Student: A cysteine sits in a loop at the centre of this site, with an acidic helix alongside. The target is a bacterial 2Fe-2S ferredoxin-type domain-containing protein.

The target sequence is MPAVTYILPDGSRCSLDLSDGVSLMQGAIENAVPGVLGDCGGACVCATCHLYVDETRLGELDAPSELEDELLNGVAAPRRHNSRLGCQVRMTKLLDGLVVVVPERQR

The starting 66-residue minibinder is PPPFDFSERDRRVIEQFRQVRRRIQERIERRRAAGGDAGEAALRRDERLFRELLANFERWLEARAQ

Folding the sequences together gives this model.
Amino acid sequence: MPAVTYILPDGSRCSLDLSDGVSLMQGAIENAVPGVLGDCGGACVCATCHLYVDETRLGELDAPSELEDELLNGVAAPRRHNSRLGCQVRMTKLLDGLVVVVPERQR
Amino acid sequence: PPPFDFSERDRRVIEQFRQVRRRIQERIERRRAAGGDAGEAALRRDERLFRELLANFERWLEARAQ
Repeated sequence: MPAVTYILPDGSRCSLDLSDGVSLMQGAIENAVPGVLGDCGGACVCATCHLYVDETRLGELDAPSELEDELLNGVAAPRRHNSRLGCQVRMTKLLDGLVVVVPERQR
Repeated sequence: PPPFDFSERDRRVIEQFRQVRRRIQERIERRRAAGGDAGEAALRRDERLFRELLANFERWLEARAQ
């Protein structure tokens, strides 16, 4: 089962095993990872599941959709080139060992 | 049946939706005011984004009612 590590604002780490197809947002919410709100449940109408993806693995992800790109312009923490909405990134076996950073705030 | 209440989470979704909607609407207005057929593809893209955002919000509302 592929694993993802969430680095929290306080520097602590949460490592989760997520089934293929489970989004990073859903994984965080189901496992009570702090700082990932996911208020809209992945409906792609909010930006409260903002994550910074490990830059060295960014090329392994699909590019953000036009709507995700638009929503990322409204994130509460600074948008960076490695910003994604966690509801739009789904785990696969190819992403095993992915590291993401939870921003300091989602609002 | 009990009244439909917006939680704090729901209010955050609505606020985020309104902010994104305003940003797209303002961009559409600017592109239309600029006139001409330059940027027509960009205008059509923004109109598509606006419709997608509204559809997603409507689905979100429907899921809340269930």

Tutor: Two binder helices face it. Helix 1 runs from target D39 and C40 to E70, while helix 2 covers target E66, L67, V45 and A43. All structures and outcomes here are model predictions, unchecked by experiment. The reference is the best design so far, initially the starting one.

Student: Binder Q16, in helix 1, rests on target C46. Give me a call on Q16E: keep, cut, or indifferent?

Tutor: Indifferent; predicted binding is flat. Glutamate keeps that contact and hydrogen-bonds to the backbone of target A47, but the cost of shedding water from a charge may cancel the benefit.

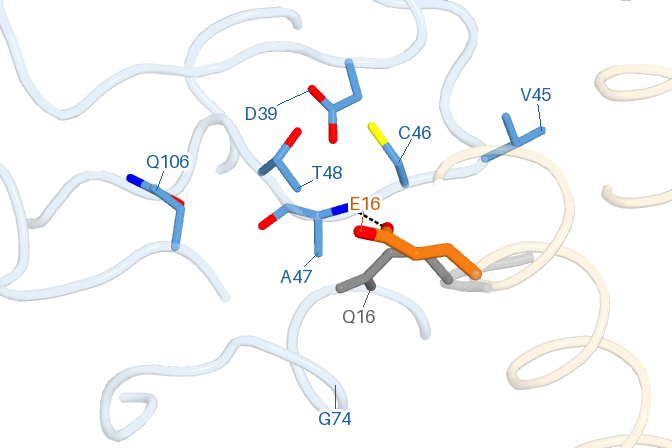
Q16E near target C46 and A47, with the old side chain gray, the new one orange and target residues blue. These views use one predicted model apiece and draw its polar contacts as dashes; the description keeps to bonds found in a majority of the models.

Student: Binder V20, a turn along, touches target L71. Is V20N a tighter or looser binder than the reference?

Tutor: Neither; predicted affinity matches. Asparagine still touches L71 and hydrogen-bonds to the backbone of target V45, while binder L49 reaches target E70. The polar bond may only repay lost hydrophobic character.

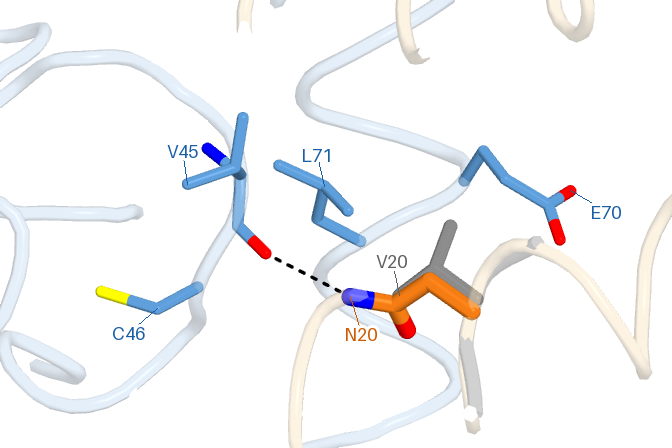
V20N beside target V45 and L71.

Student: Back at binder Q16, against target C46, does Q16M count as gaining binding?

Tutor: No, it is predicted to be neutral. Methionine touches target T48 as well as C46, so this spot seems to accept polar and greasy chains alike.

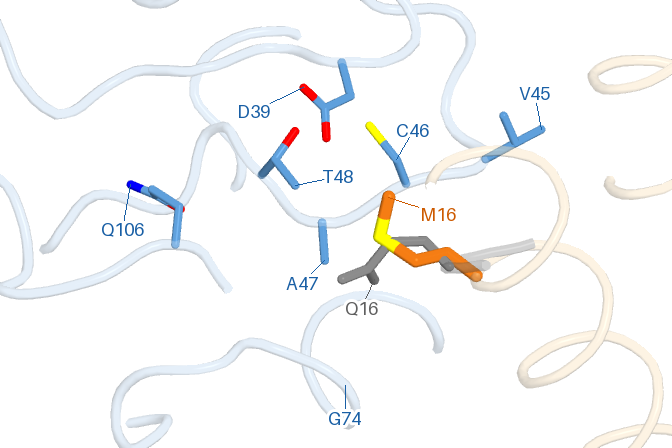
Q16M near target C46 and T48.

Student: Binder A41, in helix 2, has no lasting target contact. Keep or cut A41R?

Tutor: Indifferent; modelled binding is flat. The arginine finds no partner either, probably being too distant. Binder R9 gains a hydrogen bond to the backbone of target D39, without evident benefit.

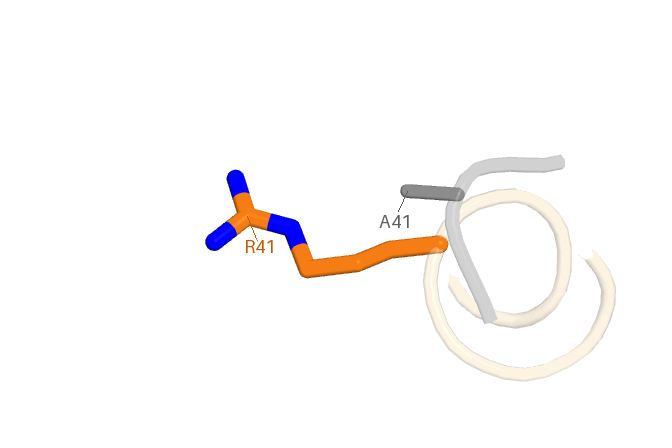
A41R, with no target residue near enough to draw.

Student: Binder E52, in helix 2, leans on target L67. Is E52S tighter or looser?

Tutor: Neither, by prediction. Serine only grazes L67, suggesting that contact contributes little.

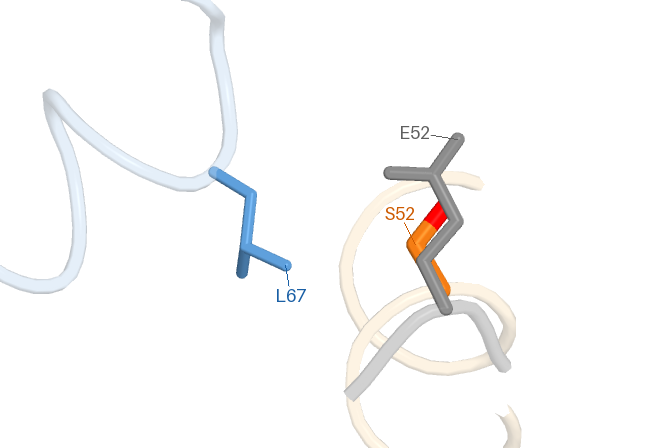
E52S opposite target L67.

Student: In helix 1, binder R12 forms a salt bridge with target D39 near the like-charged target R107, and binder I24 touches target E70. Does R12Q/I24Y gain binding?

Tutor: No, predicted binding falls sharply, and the binder cannot be placed reliably. Glutamine gives up a charge and tyrosine might crowd the interface, but there are no dependable contacts to tell these apart.

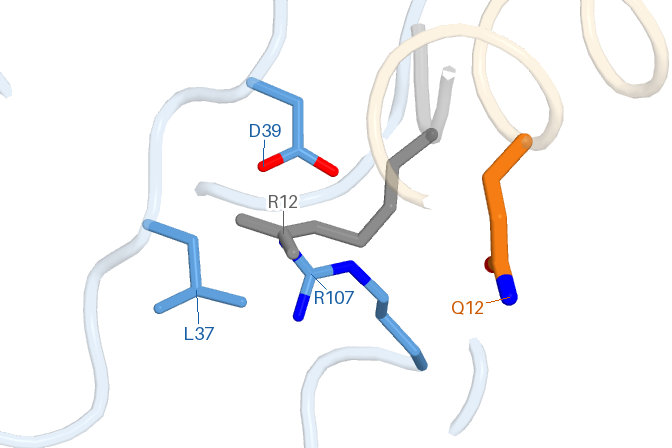
R12Q near target D39 and R107.

Student: Binder R9, in helix 1, lies against target D39, and binder L53, in helix 2, against target V45 and L67. Your call on R9Y/L53V?

Tutor: Cut; predicted binding worsens. Tyrosine stays on D39, but valine hardly reaches its two partners. Lost hydrophobic packing is a plausible cause, as is removing a positive charge near D39.

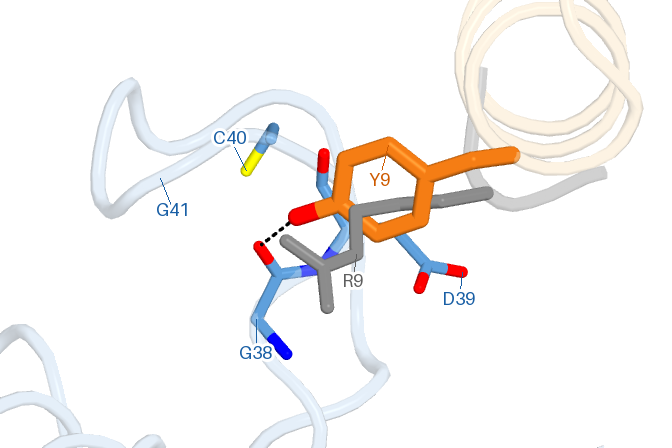
R9Y beside target D39 and C40.

Student: R9E/R45Q changes that same arginine by target D39, plus binder R45, which lies on target E66 from helix 2. Tighter or looser?

Tutor: Looser, as modelled. Glutamate puts a negative charge beside D39, while glutamine keeps touching E66 and adds a hydrogen bond. Both changes make the binder less positive against an acidic surface, which likely hurts, though their shares are unknown.

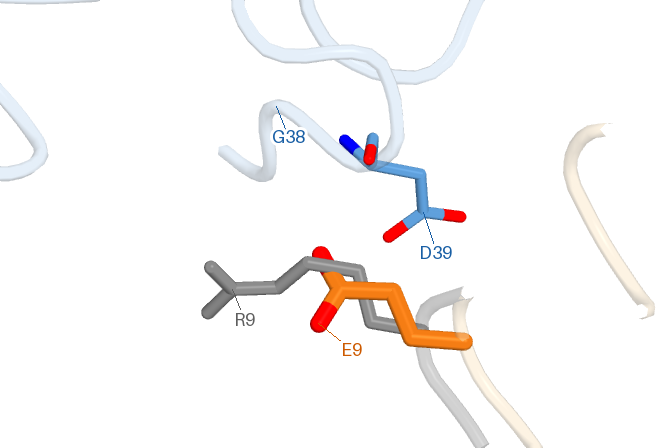
R9E beside target G38 and D39.

Student: R12F alone replaces the binder arginine bridging to target D39. Is that a gain?

Tutor: No, computed binding is neutral. The ring settles on target T48 and R107, and binder R9 hydrogen-bonds to the backbone of target G38. New packing and relief of repulsion from R107 may offset the lost bridge.

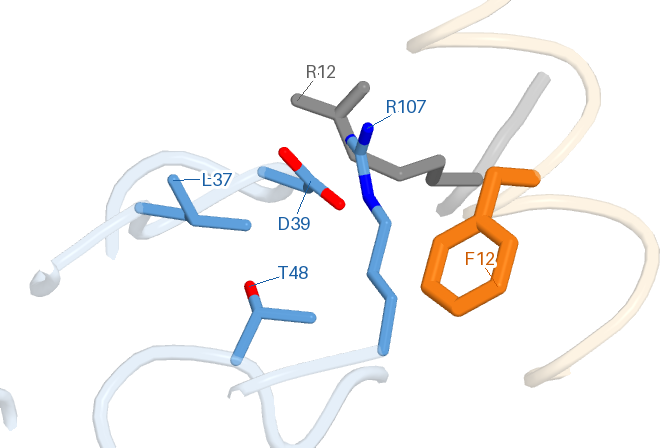
R12F among target D39, T48 and R107.

Student: Binder R23 and R27, in helix 1, both form salt bridges with target E70, and R23 also hydrogen-bonds to its backbone. Keep or cut R23D/R27L?

Tutor: Cut; predicted binding is far worse. Aspartate makes no stable contact and leucine just brushes E70. Removing both positive partners while adding an acid nearby probably explains it.

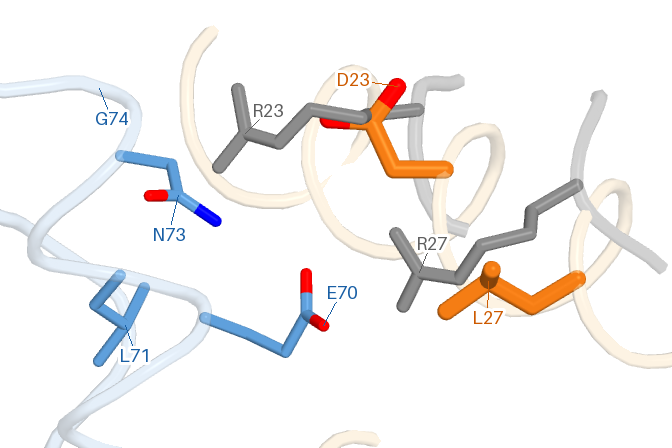
R23D/R27L near target E70 and L71.

Student: Binder L49, in helix 2, sits on target E66 and L67. Is L49V tighter or looser?

Tutor: Tighter in the prediction, so it becomes the reference. Valine keeps both contacts and adds target E70. The shorter chain may seat better against the target helix, since reaching E70 brought no gain when leucine did it in the V20N variant.

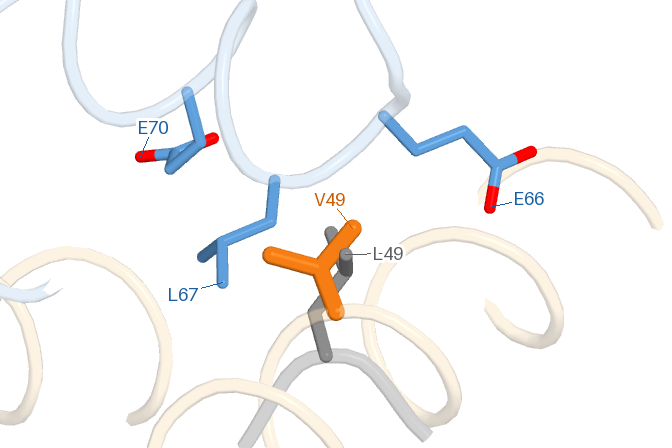
L49V against target E66, L67 and E70.

Student: Binder Q19, in helix 1, has no persistent target contact. Does Q19R gain binding?

Tutor: No, the prediction is neutral. Arginine makes no contact either. As at binder position 41, extra positive charge seems of little use without a partner.

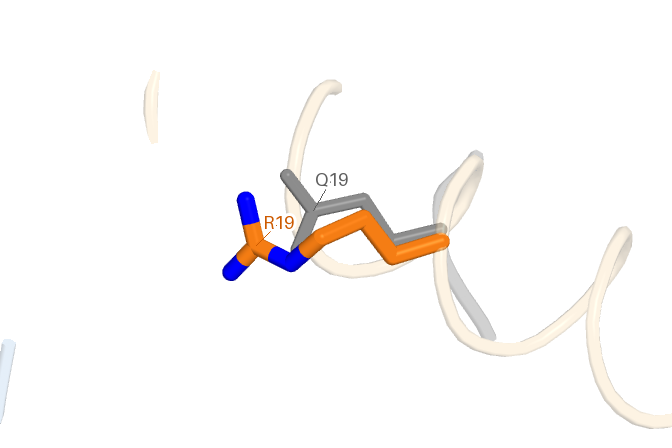
Q19R, with no target residue close enough to show.

Student: Binder V13, in helix 1, nestles against target D39 and C40, and binder R27 bridges to target E70. What about V13F/R27K?

Tutor: Cut; modelled binding drops steeply. Lysine keeps the bridge, and phenylalanine extends its contacts to target V45 and C46. More contact need not mean better fit: the ring may crowd the cysteine loop, although lysine could share the blame.

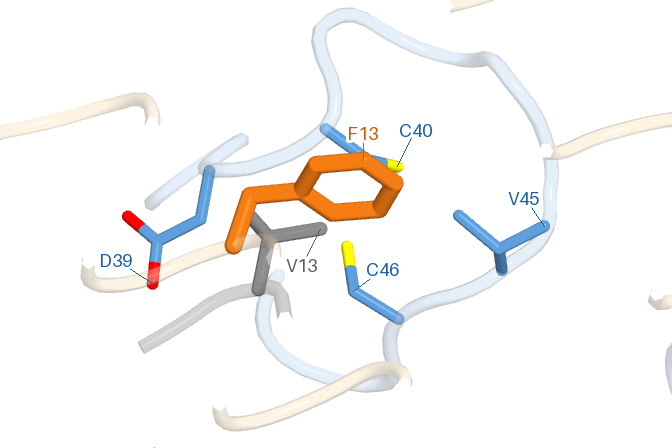
V13F against target D39, C40, V45 and C46.

Student: Binder P1, in the terminal loop, has no regular target contact, while binder I24 touches target E70. Is P1G/I24V tighter or looser?

Tutor: It is predicted to be tighter, and both changes join L49V in the reference. Glycine stays clear of the target and valine still touches E70. A smaller chain might fit better, but the contacts don't explain the gain, and neither change is tested alone.

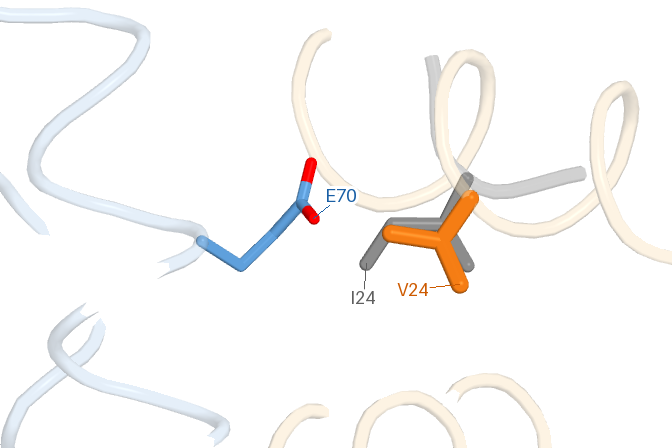
I24V beside target E70.

Student: Binder R12 now touches target R107 besides bridging to D39, and binder R23 still bonds to target E70. Is R12H/R23L a gain?

Tutor: No, predicted binding is neutral. Histidine retains only the R107 contact, leucine loses hold of E70, and binder R9 comes near the like charge of R107. Both bridges seem dispensable here, perhaps because binder R27 remains to pair with E70.

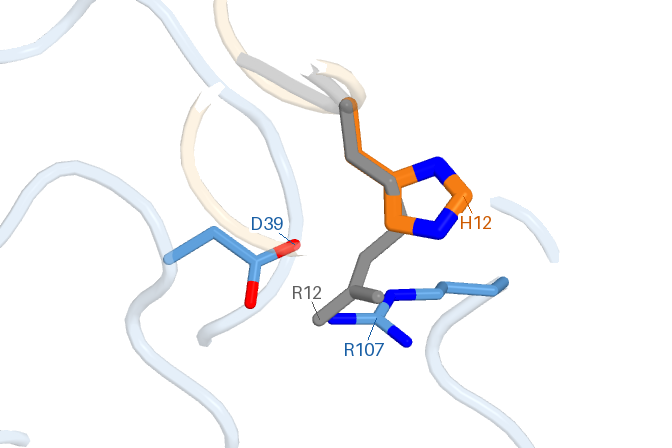
R12H near target D39 and R107.

Student: Take binder R12 again, between target D39 and R107. Keep or cut R12Y?

Tutor: Indifferent; computed binding is flat. Tyrosine lies on target T48 and R107, while binder Q16 loses its C46 contact and the bond to the target A47 backbone that it makes in this reference. Ring packing apparently compensates.

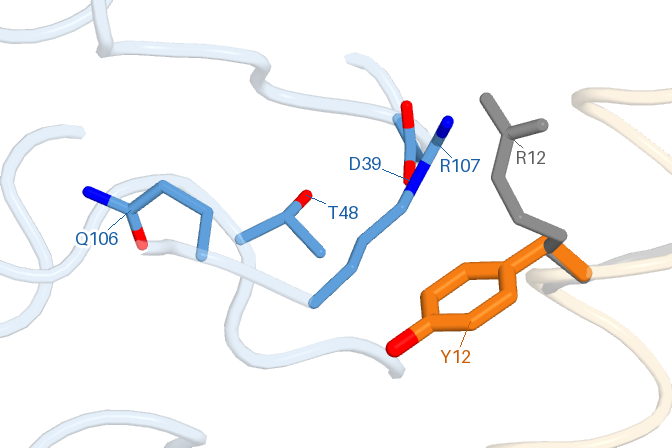
R12Y among target D39, T48 and R107.

Student: Binder E52 only skims target L67 in this reference. Is E52L tighter or looser?

Tutor: Neither; expected affinity is unchanged. Leucine also just skims L67, so the position is probably too peripheral for hydrophobicity to pay.

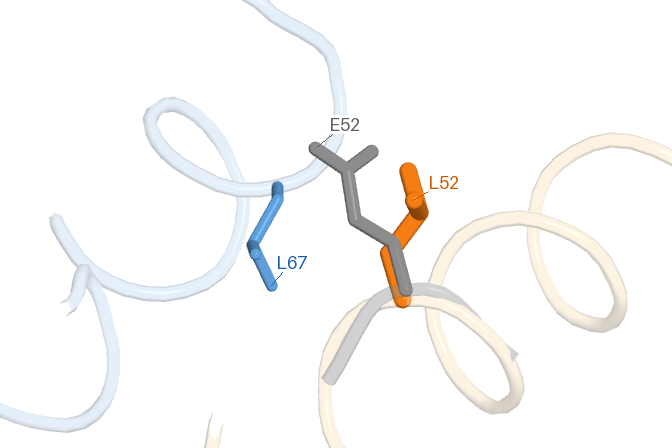
E52L opposite target L67.

Student: In helix 1, binder E15 has no settled target contact, while binder Q16 touches target C46 and bonds to the A47 backbone. Does E15R/Q16E gain binding?

Tutor: No, it is neutral as modelled. Arginine finds no partner and glutamate reproduces glutamine's contacts, so the target probably sees little difference.

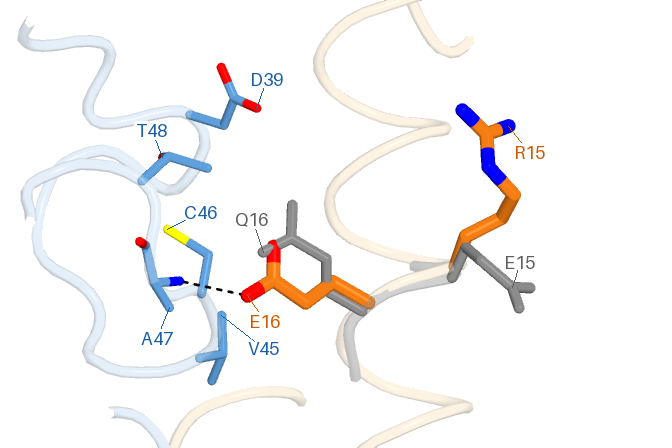
E15R/Q16E near target C46 and A47.

Student: Binder R12 meets target D39 and R107, and binder V13 meets target D39 and C40. Your call on R12A/V13I?

Tutor: Cut; predicted binding is much worse. Alanine touches only R107, and isoleucine loses C40. Target V45 also trades its contact with binder L53 for one with binder W60. This suggests a shifted fit, caused by extra bulk at 13, lost bulk at 12, or both.

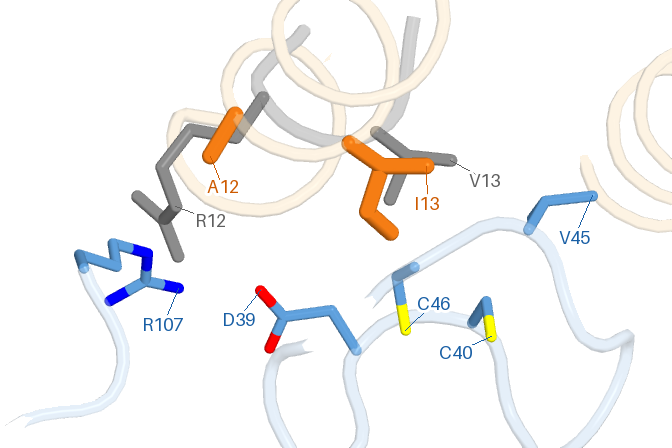
R12A/V13I near target D39, C40 and R107.

Student: Which design comes out best overall?

Tutor: The one carrying P1G/I24V/L49V. It is predicted to bind far better than the start, with a confidently modelled interface.

Its sequence is GPPFDFSERDRRVIEQFRQVRRRVQERIERRRAAGGDAGEAALRRDERVFRELLANFERWLEARAQ

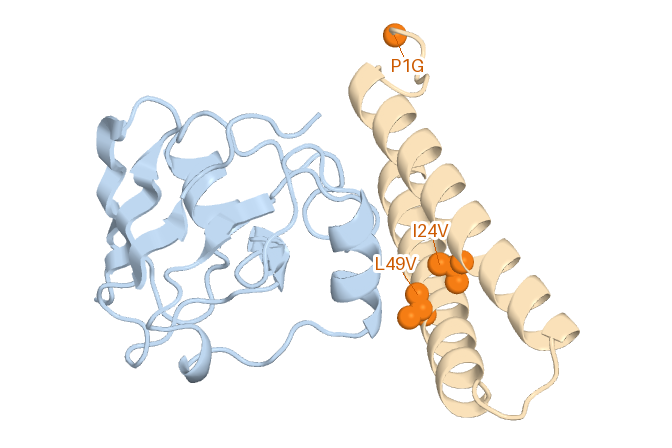
The final complex, with the target pale blue, the binder pale orange and side chains that differ from the start as orange spheres.

Student: So what does this target want from a binder?

Tutor: The predictions favor positive charge facing its acids: binder R9 by D39, R45 and R48 by E66, and R23 and R27 by E70, though R23 looks replaceable. They favor compact hydrophobic chains against the target helix, with valine at binder 49 and, less certainly, 24, plus the longer L53 reaching target V45 and L67.

At the cysteine loop, the best model has binder V13 on target C40, W60 on C40 and A43, and N56 bonded to the A43 backbone, although W60 and N56 are never varied. Binder position 12 accepts arginine or an aromatic ring, while 16, 20 and 52 tolerate the replacements tried.

The predictions argue against enlarging binder V13, shortening L53, putting acids near target D39 or E70, and stripping both arginines from E70. Each warning comes from paired changes, so none pins the loss on a single residue.